# Ranked variants of an antibody Fv against a Strongyloidea C-type lectin domain-containing protein

The target was a C-type lectin domain-containing protein from Strongyloidea: MTVYSTCLAFSVYFGTVANQENFADAEDECMRIGGHLPSISNAFENAAVQNAVQKLLGTNFGGKIIIGYSNLMNKGFTWSDGNPSKYTNWAPGEPVTAVGGVAWMDFLTGWWNTAAPLATSHFICALPSHRINC

The starting Fv, with heavy (HC) and light (LC) chains each numbered sequentially: VH: QVQLQQSGAELVRPGTSVKVSCKASGYDVTSLGFEWIKQRPGQGLEWIGVIFPNVDLINYNEKFRVKATLTADKSSSTAYMQLSSLTSDDSAVYFCARFLFHYWGQGTLVTVSA VL: DIVMTQAAPSVPVTPGESVSISCRSSKSLKPYYFGYLLFWFLQRPGQSPQVLIYRTSNRFSGVPDRFSGSGSGTAFTLRISRVEAEDVGVYYCMQIQGHLSTFGSGTRLEIK

Backbone model:
Amino acid sequence: MTVYSTCLAFSVYFGTVANQENFADAEDECMRIGGHLPSISNAFENAAVQNAVQKLLGTNFGGKIIIGYSNLMNKGFTWSDGNPSKYTNWAPGEPVTAVGGVAWMDFLTGWWNTAAPLATSHFICALPSHRINC
Amino acid sequence: QVQLQQSGAELVRPGTSVKVSCKASGYDVTSLGFEWIKQRPGQGLEWIGVIFPNVDLINYNEKFRVKATLTADKSSSTAYMQLSSLTSDDSAVYFCARFLFHYWGQGTLVTVSA
Amino acid sequence: DIVMTQAAPSVPVTPGESVSISCRSSKSLKPYYFGYLLFWFLQRPGQSPQVLIYRTSNRFSGVPDRFSGSGSGTAFTLRISRVEAEDVGVYYCMQIQGHLSTFGSGTRLEIK
Repeated sequence: MTVYSTCLAFSVYFGTVANQENFADAEDECMRIGGHLPSISNAFENAAVQNAVQKLLGTNFGGKIIIGYSNLMNKGFTWSDGNPSKYTNWAPGEPVTAVGGVAWMDFLTGWWNTAAPLATSHFICALPSHRINC
Repeated sequence: QVQLQQSGAELVRPGTSVKVSCKASGYDVTSLGFEWIKQRPGQGLEWIGVIFPNVDLINYNEKFRVKATLTADKSSSTAYMQLSSLTSDDSAVYFCARFLFHYWGQGTLVTVSA
Repeated sequence: DIVMTQAAPSVPVTPGESVSISCRSSKSLKPYYFGYLLFWFLQRPGQSPQVLIYRTSNRFSGVPDRFSGSGSGTAFTLRISRVEAEDVGVYYCMQIQGHLSTFGSGTRLEIK
């Protein structure tokens, strides 16, 4: 049995401005290429996702993207890739439970807000690029 | 609207190769995979494989790993499937599909005949 | 390897009736975050397949609400209420597990 859960470096982010999907459909598309909607365990990874959005979607992208954090499956928010991290970067006043059960990230600020489960936005996928035992 | 246009019907001899194309249009279509599916006359659908050009990922149904070779040209938004060492069992309609099989090409008939 | 089986190769139906089409997997499918990546397609004569249902129970855009999907584990069902003449064709289920996809054997719906 492996001593480590994972020590993955996600070096490839993949997305397109032309696709706007709800959370569930975006996750399905990411899974098809062996990835997930991004999970975020710390502020460094939050900035890495912001940088990936800029590189993939352009410097004039001023919108929000879907990240892999939702409360759609049970009680409380969890990451769709199974990441156990409790890190959050909610904007002031978030999460707003009346709005919905999925998280979007504002590209410019890196802060997260809740969105309705069926609301659509752009997204990127995080793919494992390399596996290293920790 | 996403559209998938496949190359025309092929009549080919046993033991040769054939290359089928699938051109995508409608928006940036190189960011997602191209699926390939075989259907023999009067038979069901068989998944051949998928190519994801932007991440250089190709997955095959093991049944087709030797028979089929998937490639793509990102600049033209076109995927290709080459079938080698053709036999009569390869006579079929071949479909391409994208976006988790939401959009399908019109199919390409390949007929292998002596 | 996962094999998808549709036990009924053909189902005759009278217009206005309801019908269920079954699809079984040779192994229990693993649910992902939102359930099973299980699809239903209709192929009309001489046409390419078209998606009806994705992720087990979600109708694709433009698909009438008389089509519904359900199931879990090894057993999945497409239900068509109030069958119409335009529903004639072959219905396929399909599953995705990891990077691999598998189509079911197909069920032909025929109007009597």

All structures and binding outcomes came from computed models of the complex and the scoring of their interfaces, with nothing measured.

## The HC loops and the target helix

The first variant combined HC F52D and HC N54M in CDR-H2. HC F52 had rested against target R32 and I33, while HC N54 had no consistent contact. The result was a poorer predicted binder, so the starting design remained the current lead. No reliable pose emerged. An aspartate would probably cover target I33 less well than an aromatic ring, although the two mutations were not separated.

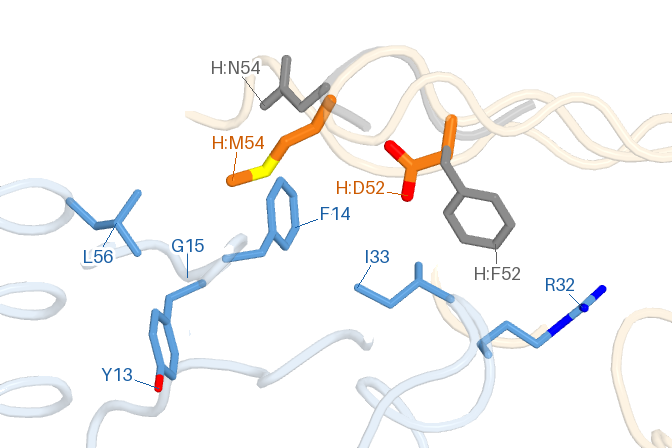
HC F52D and HC N54M laid onto the earlier design's pose, with old side chains in gray, new ones in orange, and target residues including F14, R32 and I33 in blue. In every panel, a dashed line is a polar contact in that particular model; some don't hold up in repeat predictions, and the text doesn't count them.

HC L100G removed a CDR-H3 side chain that had lain across target D28, E29 and R32. Predicted affinity fell, and the Fv could not be placed with confidence. Those helix residues are charged at their tips, but their carbon stems offer a surface for nonpolar packing. Glycine likely left that surface uncovered and may also have loosened the loop. The leucine stayed.

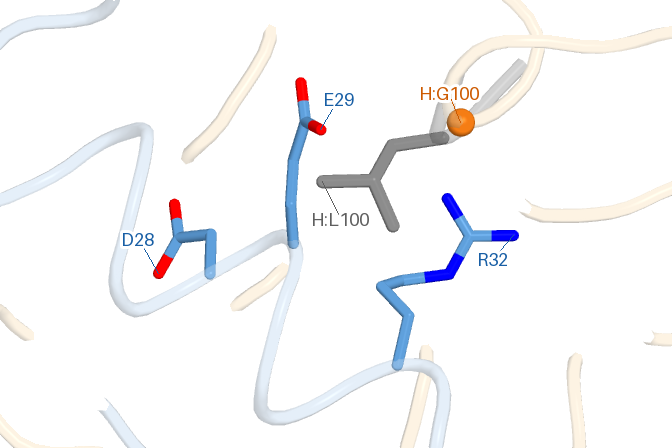
HC L100G with target D28, E29 and R32.

## Around target F23 and R32

LC Y33W and LC F34L were tried together in CDR-L1. LC Y33 had packed against target F23, M73 and S80 and hydrogen-bonded to S70 and T78, while LC F34 had touched target F23, A24, L72 and M73. The pair was predicted to be damaging, gave no trustworthy pose and was dropped. Tryptophan is larger than tyrosine and lacks its hydroxyl, so disrupted hydrogen bonding was a plausible cause, though this variant could not assign blame.

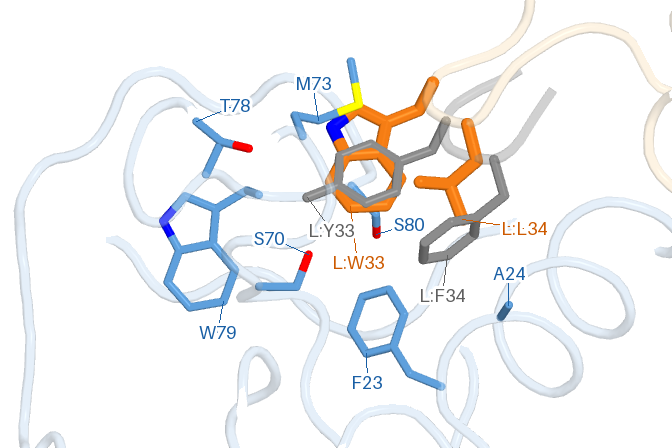
LC Y33W and LC F34L with target residues including F23, A24, S70, M73 and T78.

HC V50D changed a CDR-H2 residue that had only grazed target R32. The modelled interaction got weaker, so the valine was kept. There was no dependable pose to inspect. An acid beside an arginine can look attractive, but target R32 already had a salt bridge to HC E35. Another carboxylate may have repelled that glutamate or been costly to strip of water.

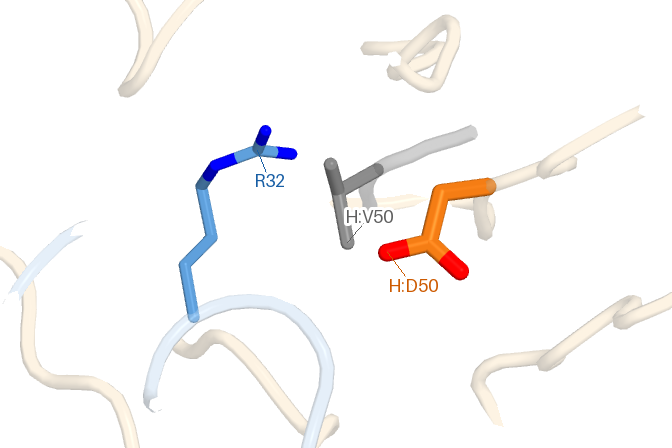
HC V50D with target R32.

LC F34W enlarged the ring that sat against target F23, A24, L72 and M73. This variant was inferior to the current lead by the score, and its placement on the target was uncertain. As the only mutation, the tryptophan accounted for the loss. The patch is nonpolar, so the likelier problem was size or shape: the fused rings may not have fitted next to LC Y33.

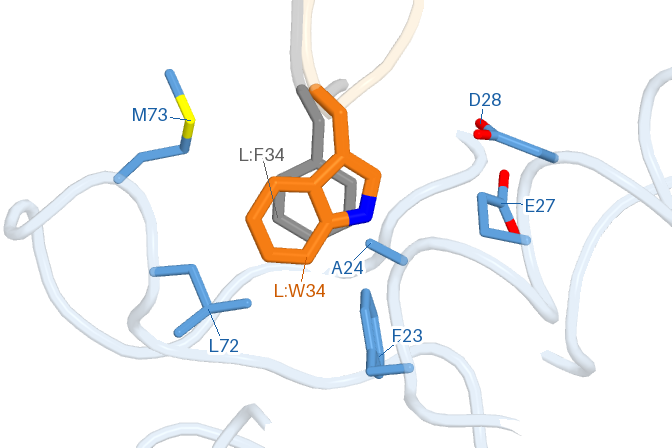
LC F34W with target residues including F23, A24, L72 and M73.

Next came LC Y32L with LC F34K. LC Y32 had leaned on target M31, and LC F34 had covered the patch around target F23 and L72. Predicted affinity fell, leaving the starting design in place. With no convincing pose, the explanation rested on chemistry: a lysine's charge would be poorly accommodated among nonpolar side chains. A contribution from LC Y32L could not be excluded.

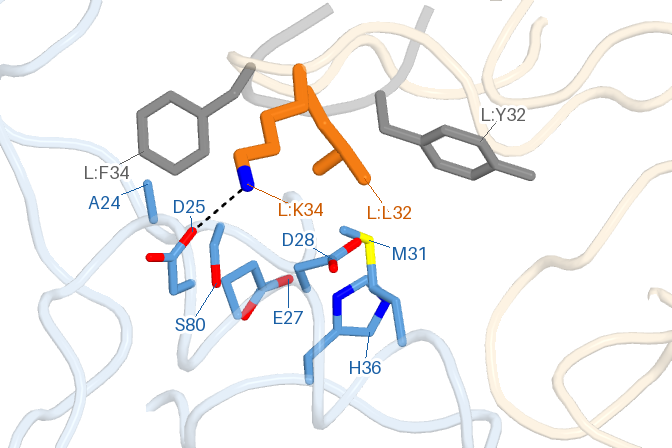
LC F34K and LC Y32L with target residues including A24, E27, D28 and M31.

## CDR-H1 at the rim

HC D28G removed an acidic side chain from CDR-H1 that had made no regular contact with the target. The variant was a better predicted binder and became the current lead. HC G28 itself only brushed target N19, but new packing appeared elsewhere: HC L32 against target F14, HC F99 against target E29, and LC L37 against target M31. The benefit therefore seemed indirect. Glycine may have let the loop settle differently, or losing a negative charge may have eased the approach to a surface rich in acidic residues.

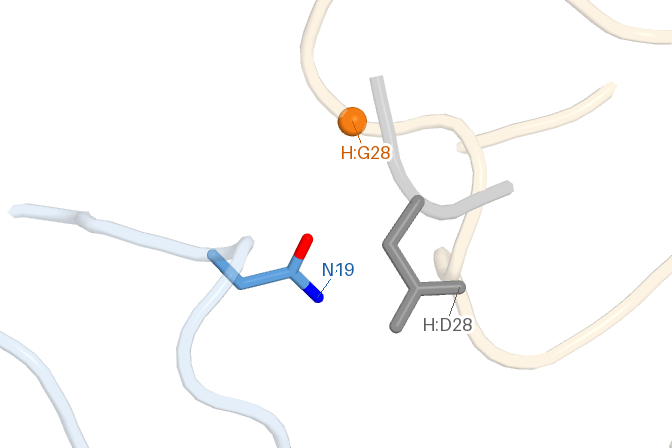
HC D28G with target N19, the earlier binder laid onto the new pose.

## CDR-L1 and CDR-L3

On the HC D28G background, LC F34W was paired with LC S101G. LC F34 had still contacted target F23, A24, L72 and M73, and LC S101 in CDR-L3 had hydrogen-bonded to target R32. The modelled interaction got much weaker, and neither mutation was kept. No credible pose was found. Tryptophan had already been unfavorable alone, and glycine removed a hydroxyl from beside the arginine, so the variant may have disturbed two parts of the interface at once.

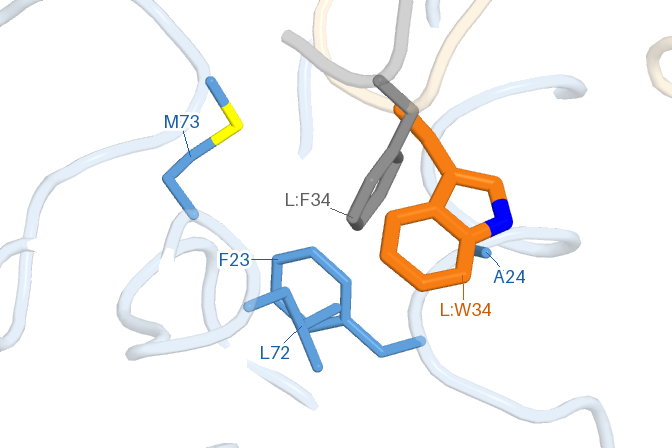
LC F34W with target F23, A24, L72 and M73.

LC F34L was then combined with LC H99L. The phenylalanine had occupied the same nonpolar patch, while LC H99 had hydrogen-bonded to target R32 through its backbone. Predicted affinity rose, and both mutations joined HC D28G in the current lead. LC L34 packed against target A24 and L72, and LC L99 lightly touched target R32 and I33. LC Y32 gained contact with target D28 and R32, and LC Y33 with target E27. In exchange, HC F99 lost its packing with target E29, HC L100 lost that with target D28, and LC Y33 lost a hydrogen bond to the target S70 backbone.

These mixed changes did not clearly explain the gain, and neither mutation could be credited alone. Leucine was evidently workable at LC 34 in this setting, which cast more suspicion on LC Y33W in the earlier pair.

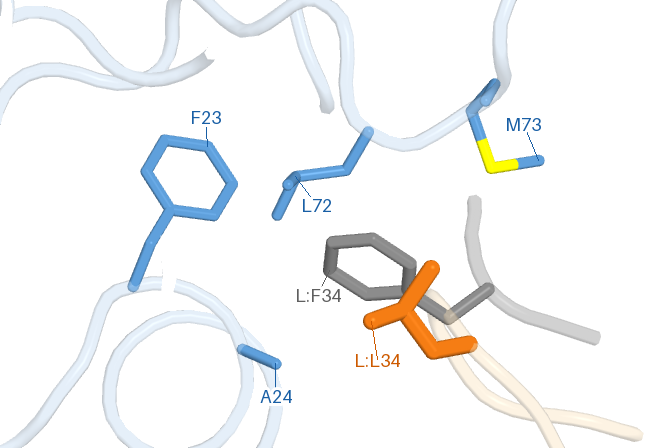
LC F34L with target F23, A24, L72 and M73.

## Around target N19, E21 and M31

HC F99K and LC Y32G altered CDR-H3 and CDR-L1 together. In the current lead, HC F99 had rested on target N19, and LC Y32 had lain along target D28, M31 and R32. The combination was superior by the score and was carried forward. HC K99 formed a salt bridge with target E21, while LC G32 kept only a faint contact with target M31. The pose shifted, bringing HC L32 onto target I33 and HC L100 onto target D28 and R32. LC Y33 gave up packing with target E27 and L72 and a backbone hydrogen bond to target D28.

A lysine plausibly suited this acidic edge better than a phenylalanine, and removing the tyrosine may have made room for the shift. Their separate contributions remained unknown.

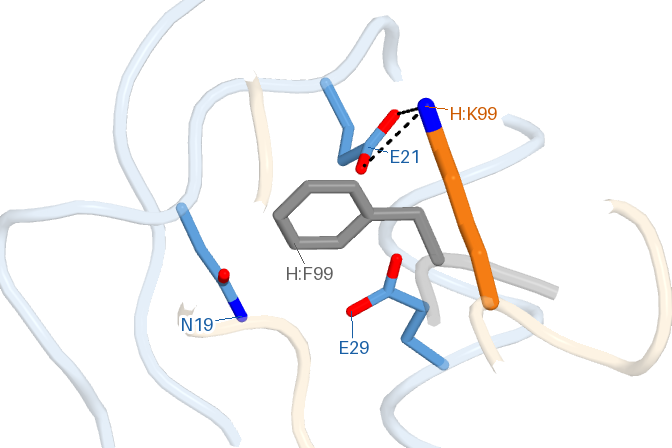
HC F99K with target N19, E21 and E29.

HC S31R and LC G32V put larger side chains at two lightly engaged positions. HC S31 had skimmed target N19 and E29, and LC G32 had just reached target M31. The variant was a poorer predicted binder and was set aside. HC R31 nevertheless made salt bridges to target E21 and E29, and LC V32 packed against target M31. Meanwhile, LC L37 lost its contact with target M31, and LC L99 lost a backbone hydrogen bond to target R32. The valine may have displaced useful LC contacts, or the arginine may have competed with HC K99 for target E21. New contacts at the mutated sites did not guarantee a better interface overall.

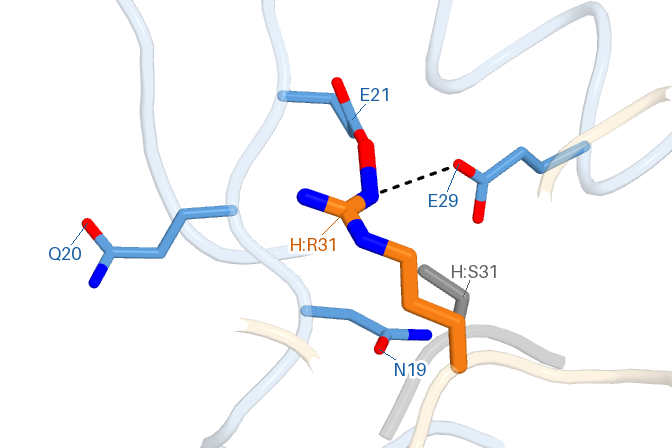
HC S31R with target N19, Q20, E21 and E29.

## CDR-L1 and the target loop from S70 to S80

LC Y33L came with LC L34F, a return to the starting residue. LC Y33 had been nestled among target F23, S70, M73, W79 and S80, hydrogen-bonding to both the backbone and side chains of target S70 and T78. LC L34 had touched target F23, A24 and L72. Predicted affinity fell, and the current lead was unchanged.

LC L33 reached only target M73 and S80, with none of the tyrosine's hydrogen bonds. LC F34 kept the leucine's partners and added target E27. Farther away, HC N54 met target F14 and HC V55 met target L127, while LC L99 lost its backbone hydrogen bond to target R32. The added packing probably could not replace the tyrosine's ring and hydroxyl, though that mutation was not tested alone.

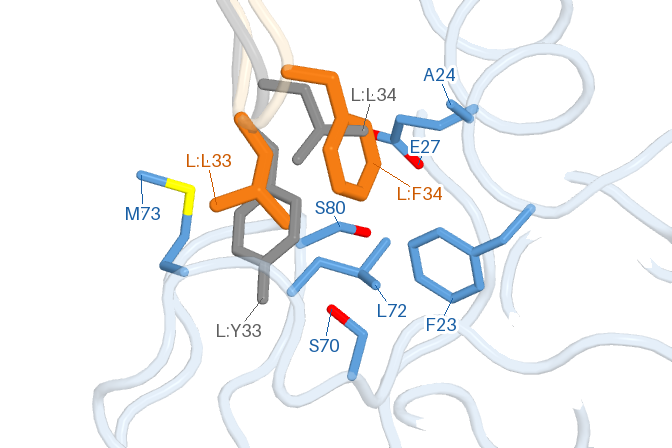
LC Y33L and LC L34F with target residues including F23, E27, S70, L72, M73 and S80.

## HC packing against target R32, I33 and F14

HC F52H and HC L100M revisited two positions on the target helix. HC F52 had covered target R32 and I33, and HC L100 had spanned target D28, E29 and R32. The pair was predicted to be tolerated, ranking about level with the current lead without replacing it. HC H52 kept both partners. HC M100 held target D28 and R32 but not E29, and LC L37 lost its packing with target D28. Unlike the earlier aspartate and glycine, these replacements preserved a flat ring and a sizeable nonpolar chain, which likely maintained enough of the fit.

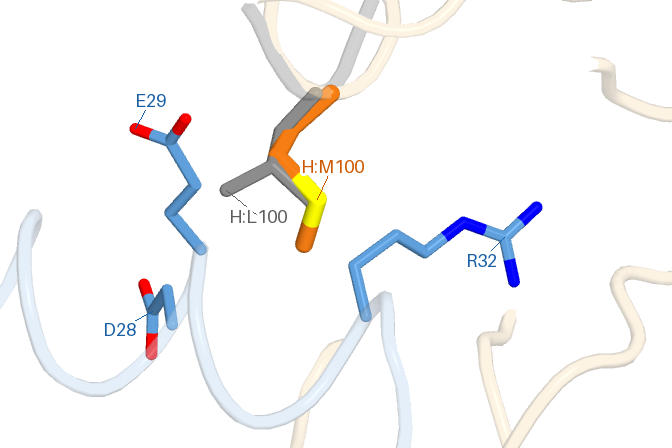
HC L100M with target D28, E29 and R32.

HC V55L lengthened a CDR-H2 side chain that had sat against target F14. Predicted affinity was essentially unchanged, and the valine was retained. The leucine kept target F14 and also reached target I33. The position appeared to have room for either aliphatic residue, with the extra contact too marginal to matter.

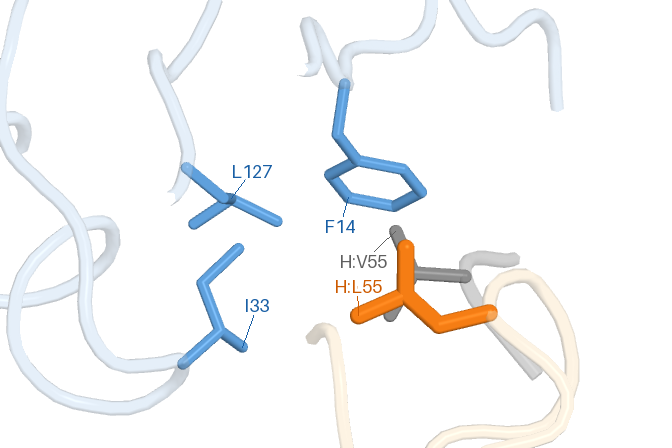
HC V55L with target F14, I33 and L127.

## The interface as a whole

The best design overall carried HC D28G, HC F99K, LC Y32G, LC F34L and LC H99L. It was a far better predicted binder than the start, and its interface was modelled with confidence.

Its sequence was: VH: QVQLQQSGAELVRPGTSVKVSCKASGYGVTSLGFEWIKQRPGQGLEWIGVIFPNVDLINYNEKFRVKATLTADKSSSTAYMQLSSLTSDDSAVYFCARKLFHYWGQGTLVTVSA VL: DIVMTQAAPSVPVTPGESVSISCRSSKSLKPGYLGYLLFWFLQRPGQSPQVLIYRTSNRFSGVPDRFSGSGSGTAFTLRISRVEAEDVGVYYCMQIQGLLSTFGSGTRLEIK

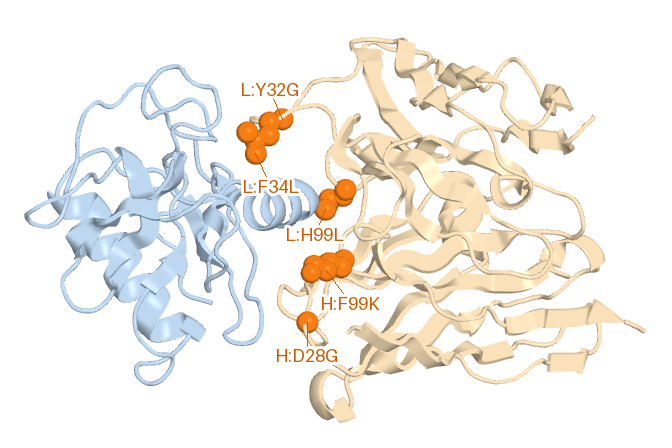
The whole final complex, with the target in pale blue, the binder in pale orange and the side chains that differ from the start as orange spheres.

The predictions favored a binder that surrounded target R32. HC E35 supplied the salt bridge, LC S101 and the backbones of LC G98 and L99 supplied hydrogen bonds, and HC F52, HC L100 and LC I96 supplied packing. A ring at HC 52 and a substantial nonpolar side chain at HC 100 suited this helix, while valine or leucine at HC 55 covered target F14.

In CDR-L1, the models preferred tyrosine at LC 33, hydrogen-bonded to target S70 and T78, next to a moderately sized nonpolar residue at LC 34 facing target F23, A24 and L72. Positive charge fitted where it had its own acidic partners, with LC R55 at target D25 and D28 and HC K99 at target E21. Glycine was favored over aspartate at HC 28, and the best design also had glycine at LC 32.

The predictions argued directly against tryptophan at LC 34, aspartate at HC 50 and glycine at HC 100. Paired mutations also suggested avoiding lysine at LC 34, aspartate at HC 52, loss of the hydroxyl at LC 33 or LC 101, and added bulk at HC 31 and LC 32 that came at the cost of existing contacts.